Nanobody design against the TusC homolog of Paraphotobacterium marinum

Target: MRIKCYVRIFINGGSGGTVLRDIGFIFTTPPYFDNYARDGFDMLLSIASYTDNIKVFFVENAVLQLIKNQKANQIMYQDYLSKIRLLELYEIQQIFVCKDAINKRNLSRDCIYLIDDMKIVNQTIINNEIRLCKKILRF

Starting nanobody, numbered sequentially along the chain: DVQLVESGGGVVQPGGSLRLSCVASGYTFGAVTYGWYRQAPGKEREKVAHIFWGGGTRYADSAKGRFTISRDESKNTVYLQMNSLRPEDTAAYYCRAGGIDPDGDYWGQGTLVTVSS

Co-folded model of the target and the binder:
Amino acid sequence: MRIKCYVRIFINGGSGGTVLRDIGFIFTTPPYFDNYARDGFDMLLSIASYTDNIKVFFVENAVLQLIKNQKANQIMYQDYLSKIRLLELYEIQQIFVCKDAINKRNLSRDCIYLIDDMKIVNQTIINNEIRLCKKILRF
Amino acid sequence: DVQLVESGGGVVQPGGSLRLSCVASGYTFGAVTYGWYRQAPGKEREKVAHIFWGGGTRYADSAKGRFTISRDESKNTVYLQMNSLRPEDTAAYYCRAGGIDPDGDYWGQGTLVTVSS
Repeated sequence: MRIKCYVRIFINGGSGGTVLRDIGFIFTTPPYFDNYARDGFDMLLSIASYTDNIKVFFVENAVLQLIKNQKANQIMYQDYLSKIRLLELYEIQQIFVCKDAINKRNLSRDCIYLIDDMKIVNQTIINNEIRLCKKILRF
Repeated sequence: DVQLVESGGGVVQPGGSLRLSCVASGYTFGAVTYGWYRQAPGKEREKVAHIFWGGGTRYADSAKGRFTISRDESKNTVYLQMNSLRPEDTAAYYCRAGGIDPDGDYWGQGTLVTVSS
């Protein structure tokens, strides 16, 4: 297993009279096979302790990070619950989950643990929300 | 089993200062955040300040520059230093503690702050 912080940073310019404020965190990698998702989540919480102008995106294989633990051991399930609890504690309210990524992997909504602030939307809506962010961090 | 007790509220004139305290009991480890919230009569409760386990702090725009949140882990106490108080700061102030335990959101009973001439 490779231990590396993998961060891609994209900076969006302002558009018209709109002031871009949010920092977008895009998760793209699956759980438990590398440190990218963990490093990204740690960076998310570090920044979130100073601002609530944050959008979080679960796209591609990162939707697998949200799977309910139906047959896996209790440790994986509690690790997932801790992530969800931390999002709630930091009051991160703009959370987007890619519907197309869920469908491509044959996942049902019943397989994914959702809280009220998570929005399952198609990739077009996600791309539009990403364009409204001041700064993008990809993991 | 967790209790939060606020103190330090009272009546002050505009421009005055108060320090609120929130003493936590029953929390031995694992608190991720402490926060101060306030609710004026007829209004919704709003956040004022948070302090996180890594020491980061976050403030509502109305509190920035005037209020400071801090904690003393040895006393299990979280403070809100409020300076340059204004009449619009008049509210009941509540302490909140949050931990990893999903049932771990705890609120104090509140302490009243009145700012009037």

All structures and effects here were computed, not measured, with each effect drawn from a comparison of predicted interfaces.

1. D101L replaced a CDR3 aspartate that only grazed target R85. The variant was predicted to bind more weakly than the starting design, which remained the working design. It had no reliable pose, and so faint an original contact offered little explanation.

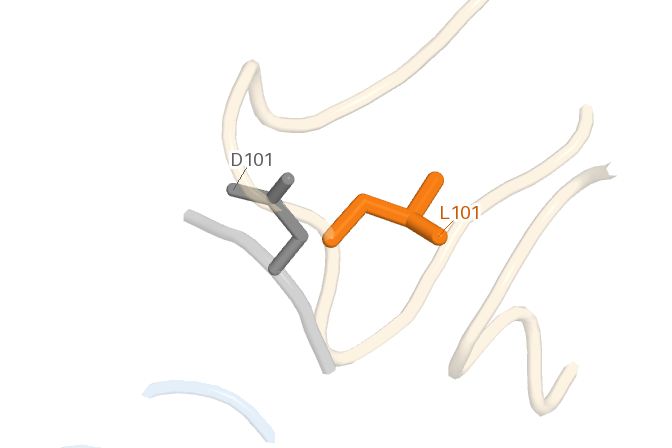
D101L overlaid on the earlier pose, with no target residue near enough to draw; close-ups show old side chains in gray, new ones in orange and target residues in blue. Here and below, any dashes link polar atoms that lie close in one sampled model; only those that persist from model to model count as bonds in the text.

2. F52L changed a CDR2 ring resting against target S49 and Y90. In CDR3, G104R replaced a glycine at the fringe of target R85, and D105T removed a salt bridge to that arginine. Together they were predicted to diminish binding sharply, leaving the pose uncertain. Lost ring packing, the lost charge pair or a new positive charge near R85 could each have contributed.

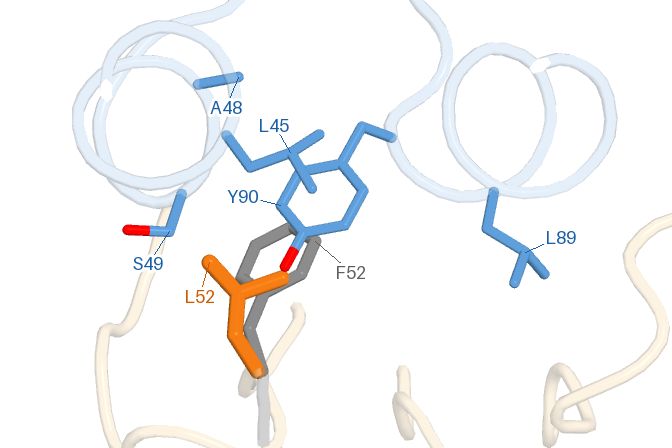
F52L overlaid on the earlier pose, near target S49, L89 and Y90.

3. G56A altered a CDR2 glycine that brushed target S49 and Y50. In CDR3, R96V removed a salt bridge to target E91, and I100F enlarged a residue lying against target S82 and L86. Weaker binding was predicted. With no dependable pose, the effects of added bulk and lost charge could not be separated.

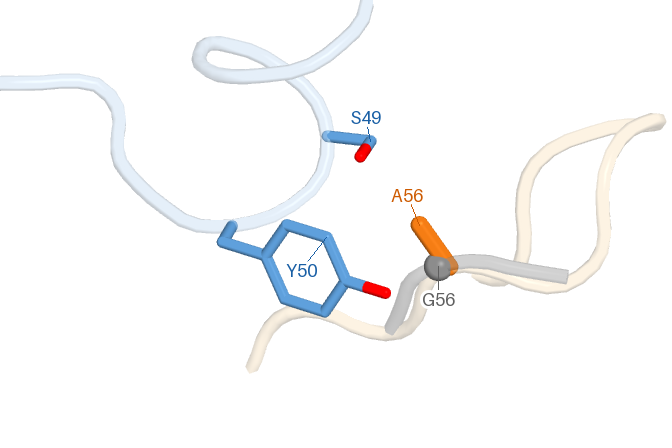
G56A overlaid on the earlier pose, beside target S49 and Y50.

4. R58K changed a CDR2 arginine that hydrogen-bonded to the backbones of target A48 and Y90 and lay along target S49, Y50, T51 and D52. This variant was predicted to bind more tightly and became the working design. Lysine kept the backbone bonds and most of the packing and formed a salt bridge with target D52, although binder R96 lost its bridge to target E91. The compact charged tip of lysine probably fitted this junction of helix and loop better than arginine's broad, flat group.

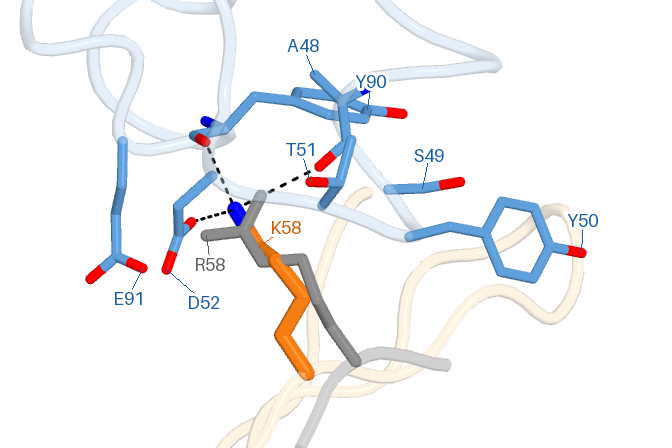
R58K with target A48, S49, Y50, T51, D52, Y90 and E91.

5. D101S put a small, neutral side chain in place of the CDR3 aspartate that skimmed target R85. Predicted binding fell steeply, and no trustworthy pose emerged. The aspartate may have helped shape the loop in this design, but its contacts did not account for the loss.

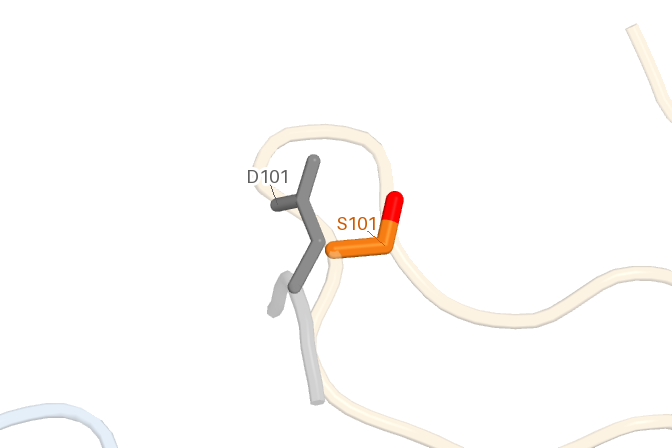
D101S overlaid on the earlier pose, with no target residue near enough to draw.

6. G55A changed a CDR2 glycine in marginal contact with target Y50, and G99P changed a CDR3 glycine whose backbone hydrogen-bonded to target R85. The pair was predicted to bind far more weakly, with no convincing placement. Both mutations restricted backbone angles, so either loop may have lost the shape it needed.

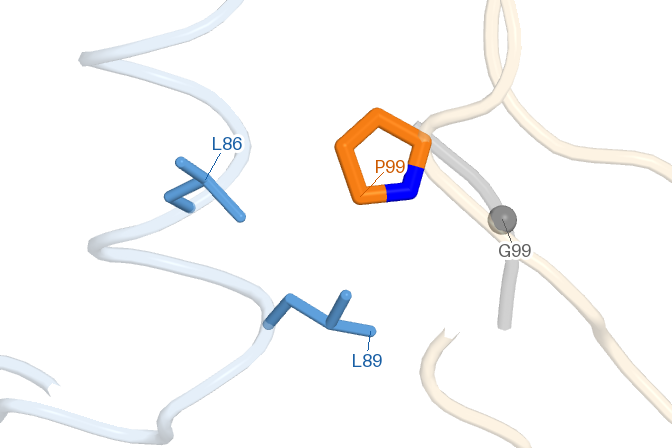
G99P with target L86 and L89.

7. P102Y replaced a CDR3 proline that lightly touched target R85. The mutation was predicted to diminish binding greatly. The pose was unresolved, and the proline's slight contact left the cause unclear.

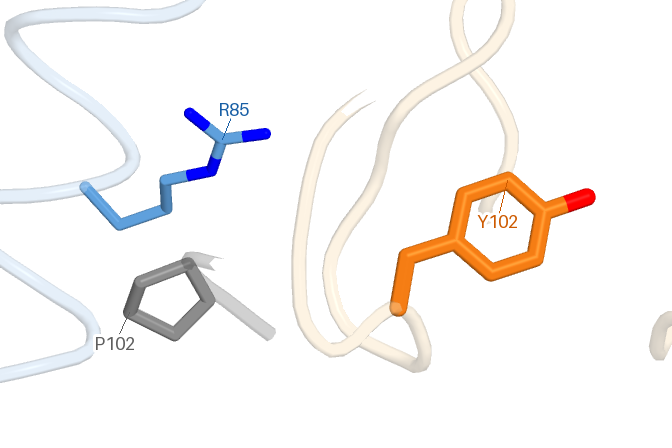
P102Y overlaid on the earlier pose, beside target R85.

8. G54P and G56A replaced CDR2 glycines that brushed target Y50 and, for G56, target S49. R96I removed a CDR3 positive charge that now sat close to the like charge of target R85. Much weaker binding was predicted, without a reliable pose. Any relief from repulsion may have been outweighed by a stiffer CDR2 or by a poor fit of isoleucine.

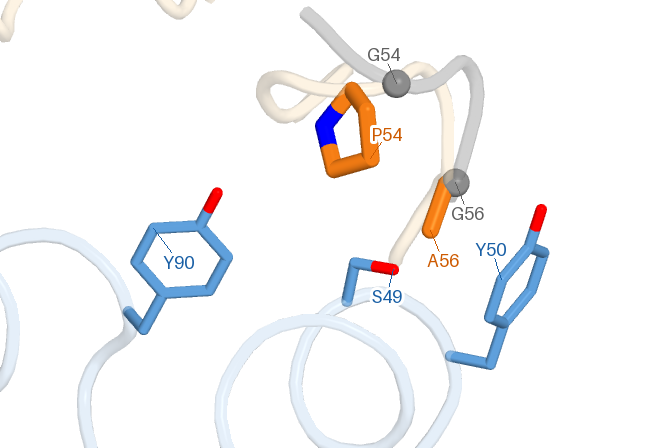
G56A and G54P overlaid on the earlier pose, near target S49, Y50 and Y90.

9. F52Y added a hydroxyl to the CDR2 ring against target S49 and Y90, G54N gave a side chain to the glycine near target Y50, and I100A trimmed the CDR3 residue against target S82 and L86. The combination was predicted to boost binding and became the working design. Binder Y52 kept its packing and hydrogen-bonded to target E91. N54 bonded to target S49, leaned on target Y50 and bonded to it through its own backbone. A100 still touched target L86, and its backbone bonded to target S82. Elsewhere, binder W53 gained a hydrogen bond to target Y90 and K58 a salt bridge to target E91, while binder V32 lost contact with target L89. The richer polar network probably helped, though no single mutation could be credited.

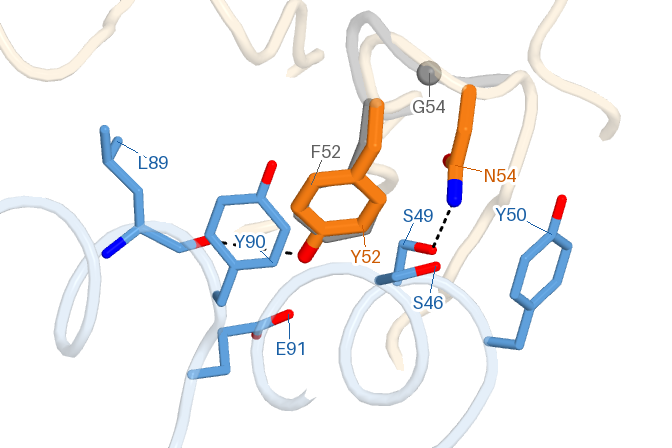
F52Y and G54N with target S46, S49, Y50, L89, Y90 and E91.

10. D101S was tried in this new background, where the aspartate still only grazed target R85. Predicted binding was essentially unchanged, and the working design was kept. Serine made no lasting target contact, and small gains and losses around binder H50, K58 and A100 apparently balanced. The contrast with variant 5 suggested that the need for this aspartate depended on the rest of the interface.

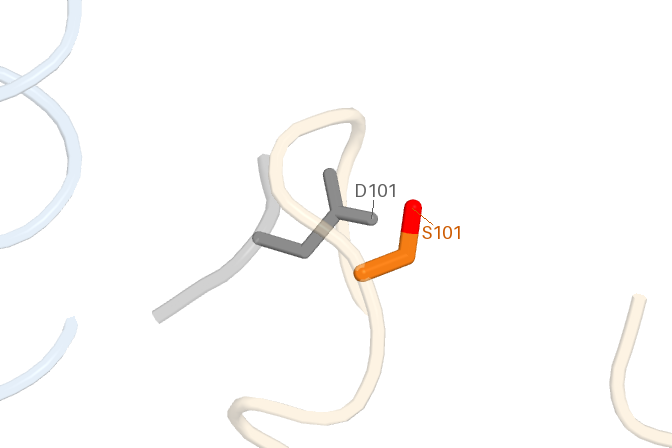
D101S, with no target residue near enough to draw.

11. K58R restored arginine where the CDR2 lysine bonded to the backbones of target A48 and Y90, packed along target S49 to D52, and paired with both target D52 and E91. The reversal was predicted to diminish binding severely. Arginine held the backbone bonds and the contacts with target D52, but lost the E91 bridge and the packing on target S49, Y50 and T51. A backbone-to-backbone bond between binder T57 and target S49 also disappeared. As in variant 4, shape seemed to matter as well as charge, with the bulkier group probably keeping CDR2 from seating closely.

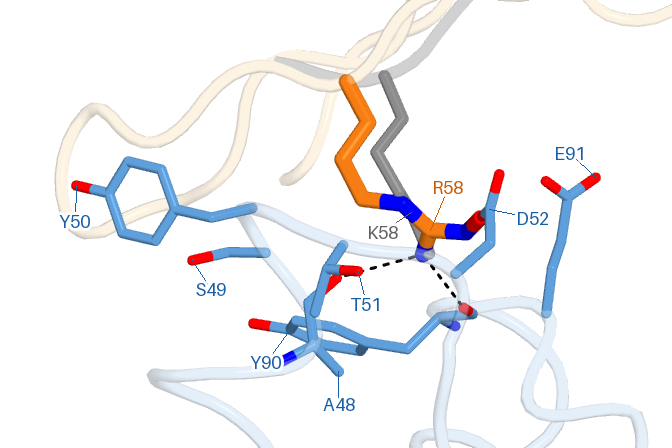
K58R with target A48, S49, Y50, T51, D52, Y90 and E91.

12. Y52F removed the CDR2 hydroxyl bonded to target E91, and D101E lengthened the CDR3 acid at the edge of target R85. This variant was predicted to bind much more weakly. Phenylalanine still rested on target S49 and Y90, and the glutamate found no steady partner. Target E91 lost its bonds to binder residues 52, H50 and K58, and binder A100 left target L86, while V32 gained contact with target Y90. The hydroxyl may have organized the network around E91, though D101E could also have been responsible.

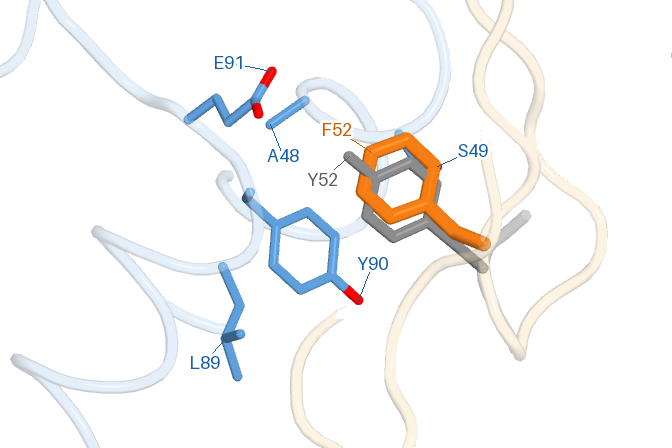
Y52F with target A48, S49, L89, Y90 and E91.

13. Y52K replaced the CDR2 tyrosine that contacted target S49, Y90 and E91, and R96M removed a CDR3 salt bridge, by then with target E88. A large drop in binding was predicted, and the pose became uncertain. A flexible lysine was probably a poor substitute for the flat ring, and methionine could not pair with an acid.

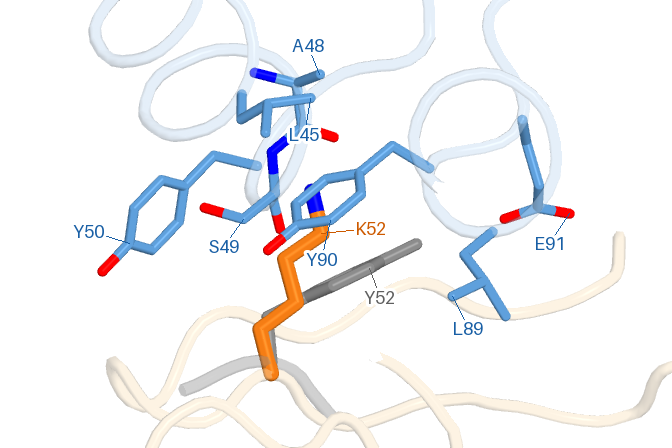
Y52K overlaid on the earlier pose, near target S49, L89, Y90 and E91.

14. Y52H put a smaller ring against target S49 and Y90, G56R enlarged the glycine skimming target S49 and Y50, and A100I restored bulk beside target S82 and L86. The three were predicted to diminish binding heavily, with no dependable pose. Histidine may have lacked the reach for target E91, or either larger residue may have crowded the interface.

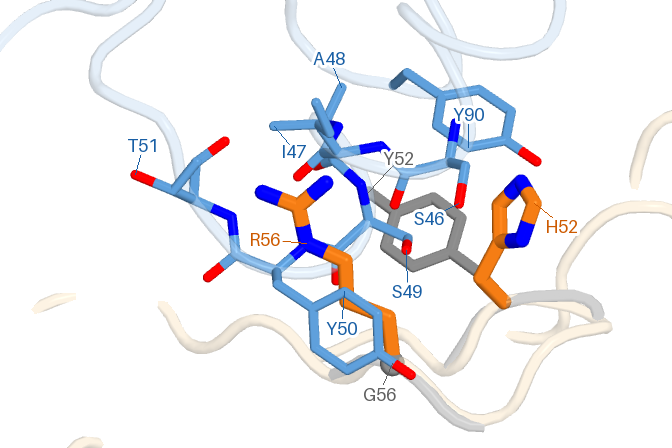
Y52H and G56R overlaid on the earlier pose, near target S46, S49, Y50 and Y90.

15. V32L enlarged a CDR1 residue that then had no steady target contact. Y52R replaced the tyrosine against target S49, Y90 and E91, and G56E placed an acid near target S49 and Y50. Far weaker binding was predicted, and no pose could be trusted. The result fitted a preference for tyrosine at binder position 52 and glycine at 56, without isolating either.

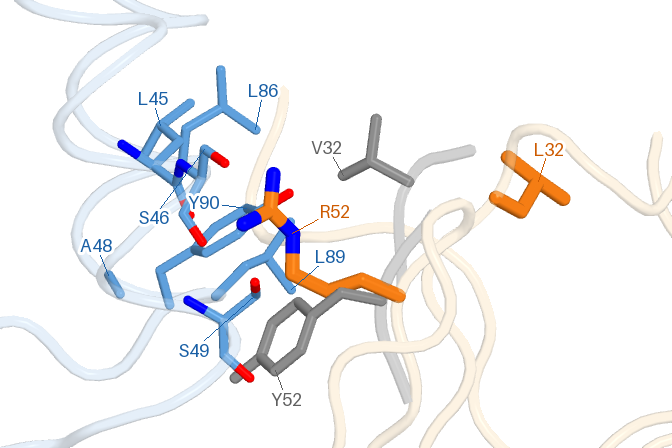
Y52R and V32L overlaid on the earlier pose, near target S49, L86, L89 and Y90.

16. T33V replaced a CDR1 threonine that lightly touched target L89 and Y90, and P102Y replaced the CDR3 proline, now resting against target R85. The pair was predicted to boost binding strongly and became the working design. Binder V33 packed against target L89, V32 regained target L86 and L89, and the backbone of binder G104 hydrogen-bonded to target R85. Y102 itself only grazed R85. Exchanging threonine's hydroxyl for a methyl plausibly suited the leucine patch. P102Y alone had been predicted to diminish binding in variant 7, but the background differed, so the gain could not be assigned to T33V alone.

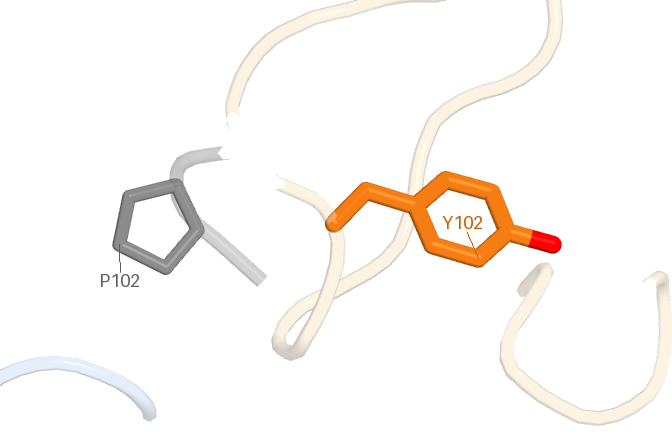
P102Y with the previous binder overlaid on the new pose and no target residue near enough to draw.

Variant 16 was the best overall, carrying T33V, F52Y, G54N, R58K, I100A and P102Y. It had a confidently modelled interface and was predicted to bind far more tightly than the starting nanobody.

Final sequence: DVQLVESGGGVVQPGGSLRLSCVASGYTFGAVVYGWYRQAPGKEREKVAHIYWNGGTKYADSAKGRFTISRDESKNTVYLQMNSLRPEDTAAYYCRAGGADYDGDYWGQGTLVTVSS

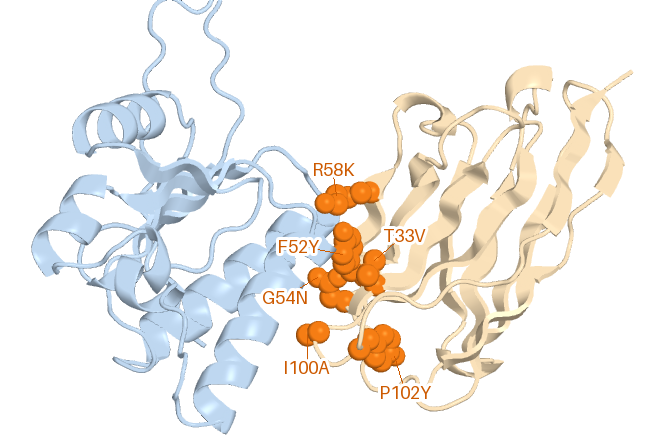
The final complex, with the target in pale blue, the binder in pale orange and side chains that differ from the start as orange spheres.

The predictions favored a binder that met three features of this target. The first was the polar region around target S49, D52, Y90 and E91. Lysine at binder position 58 had the clearest support, reaching both acids and the backbones of target A48 and Y90, while framework K47 and CDR2 H50 also engaged E91. Tyrosine at binder position 52 supplied a ring against target S49 and Y90 and a hydrogen bond, which in the final model went to the backbone of target L89. Binder W53 bonded to target Y90, and N54 and the T57 backbone to target S49.

The second was the hydrophobic helix face of target L86 and L89, covered by small nonpolar residues: binder V32, V33 and A100. The third was target R85, held by the acid of binder D105 and the backbones of G99 and G104.

The predictions argued most directly against arginine at binder position 58. They also disfavored replacing Y52, the glycines at 55, 56 and 99, D105 or R96 (despite its nearness to target R85), although those mutations were only tried in combinations. Binder positions 101 and 102 made little direct contact, and their predicted effects varied with the surrounding sequence, so mutations there need to be judged afresh in each design.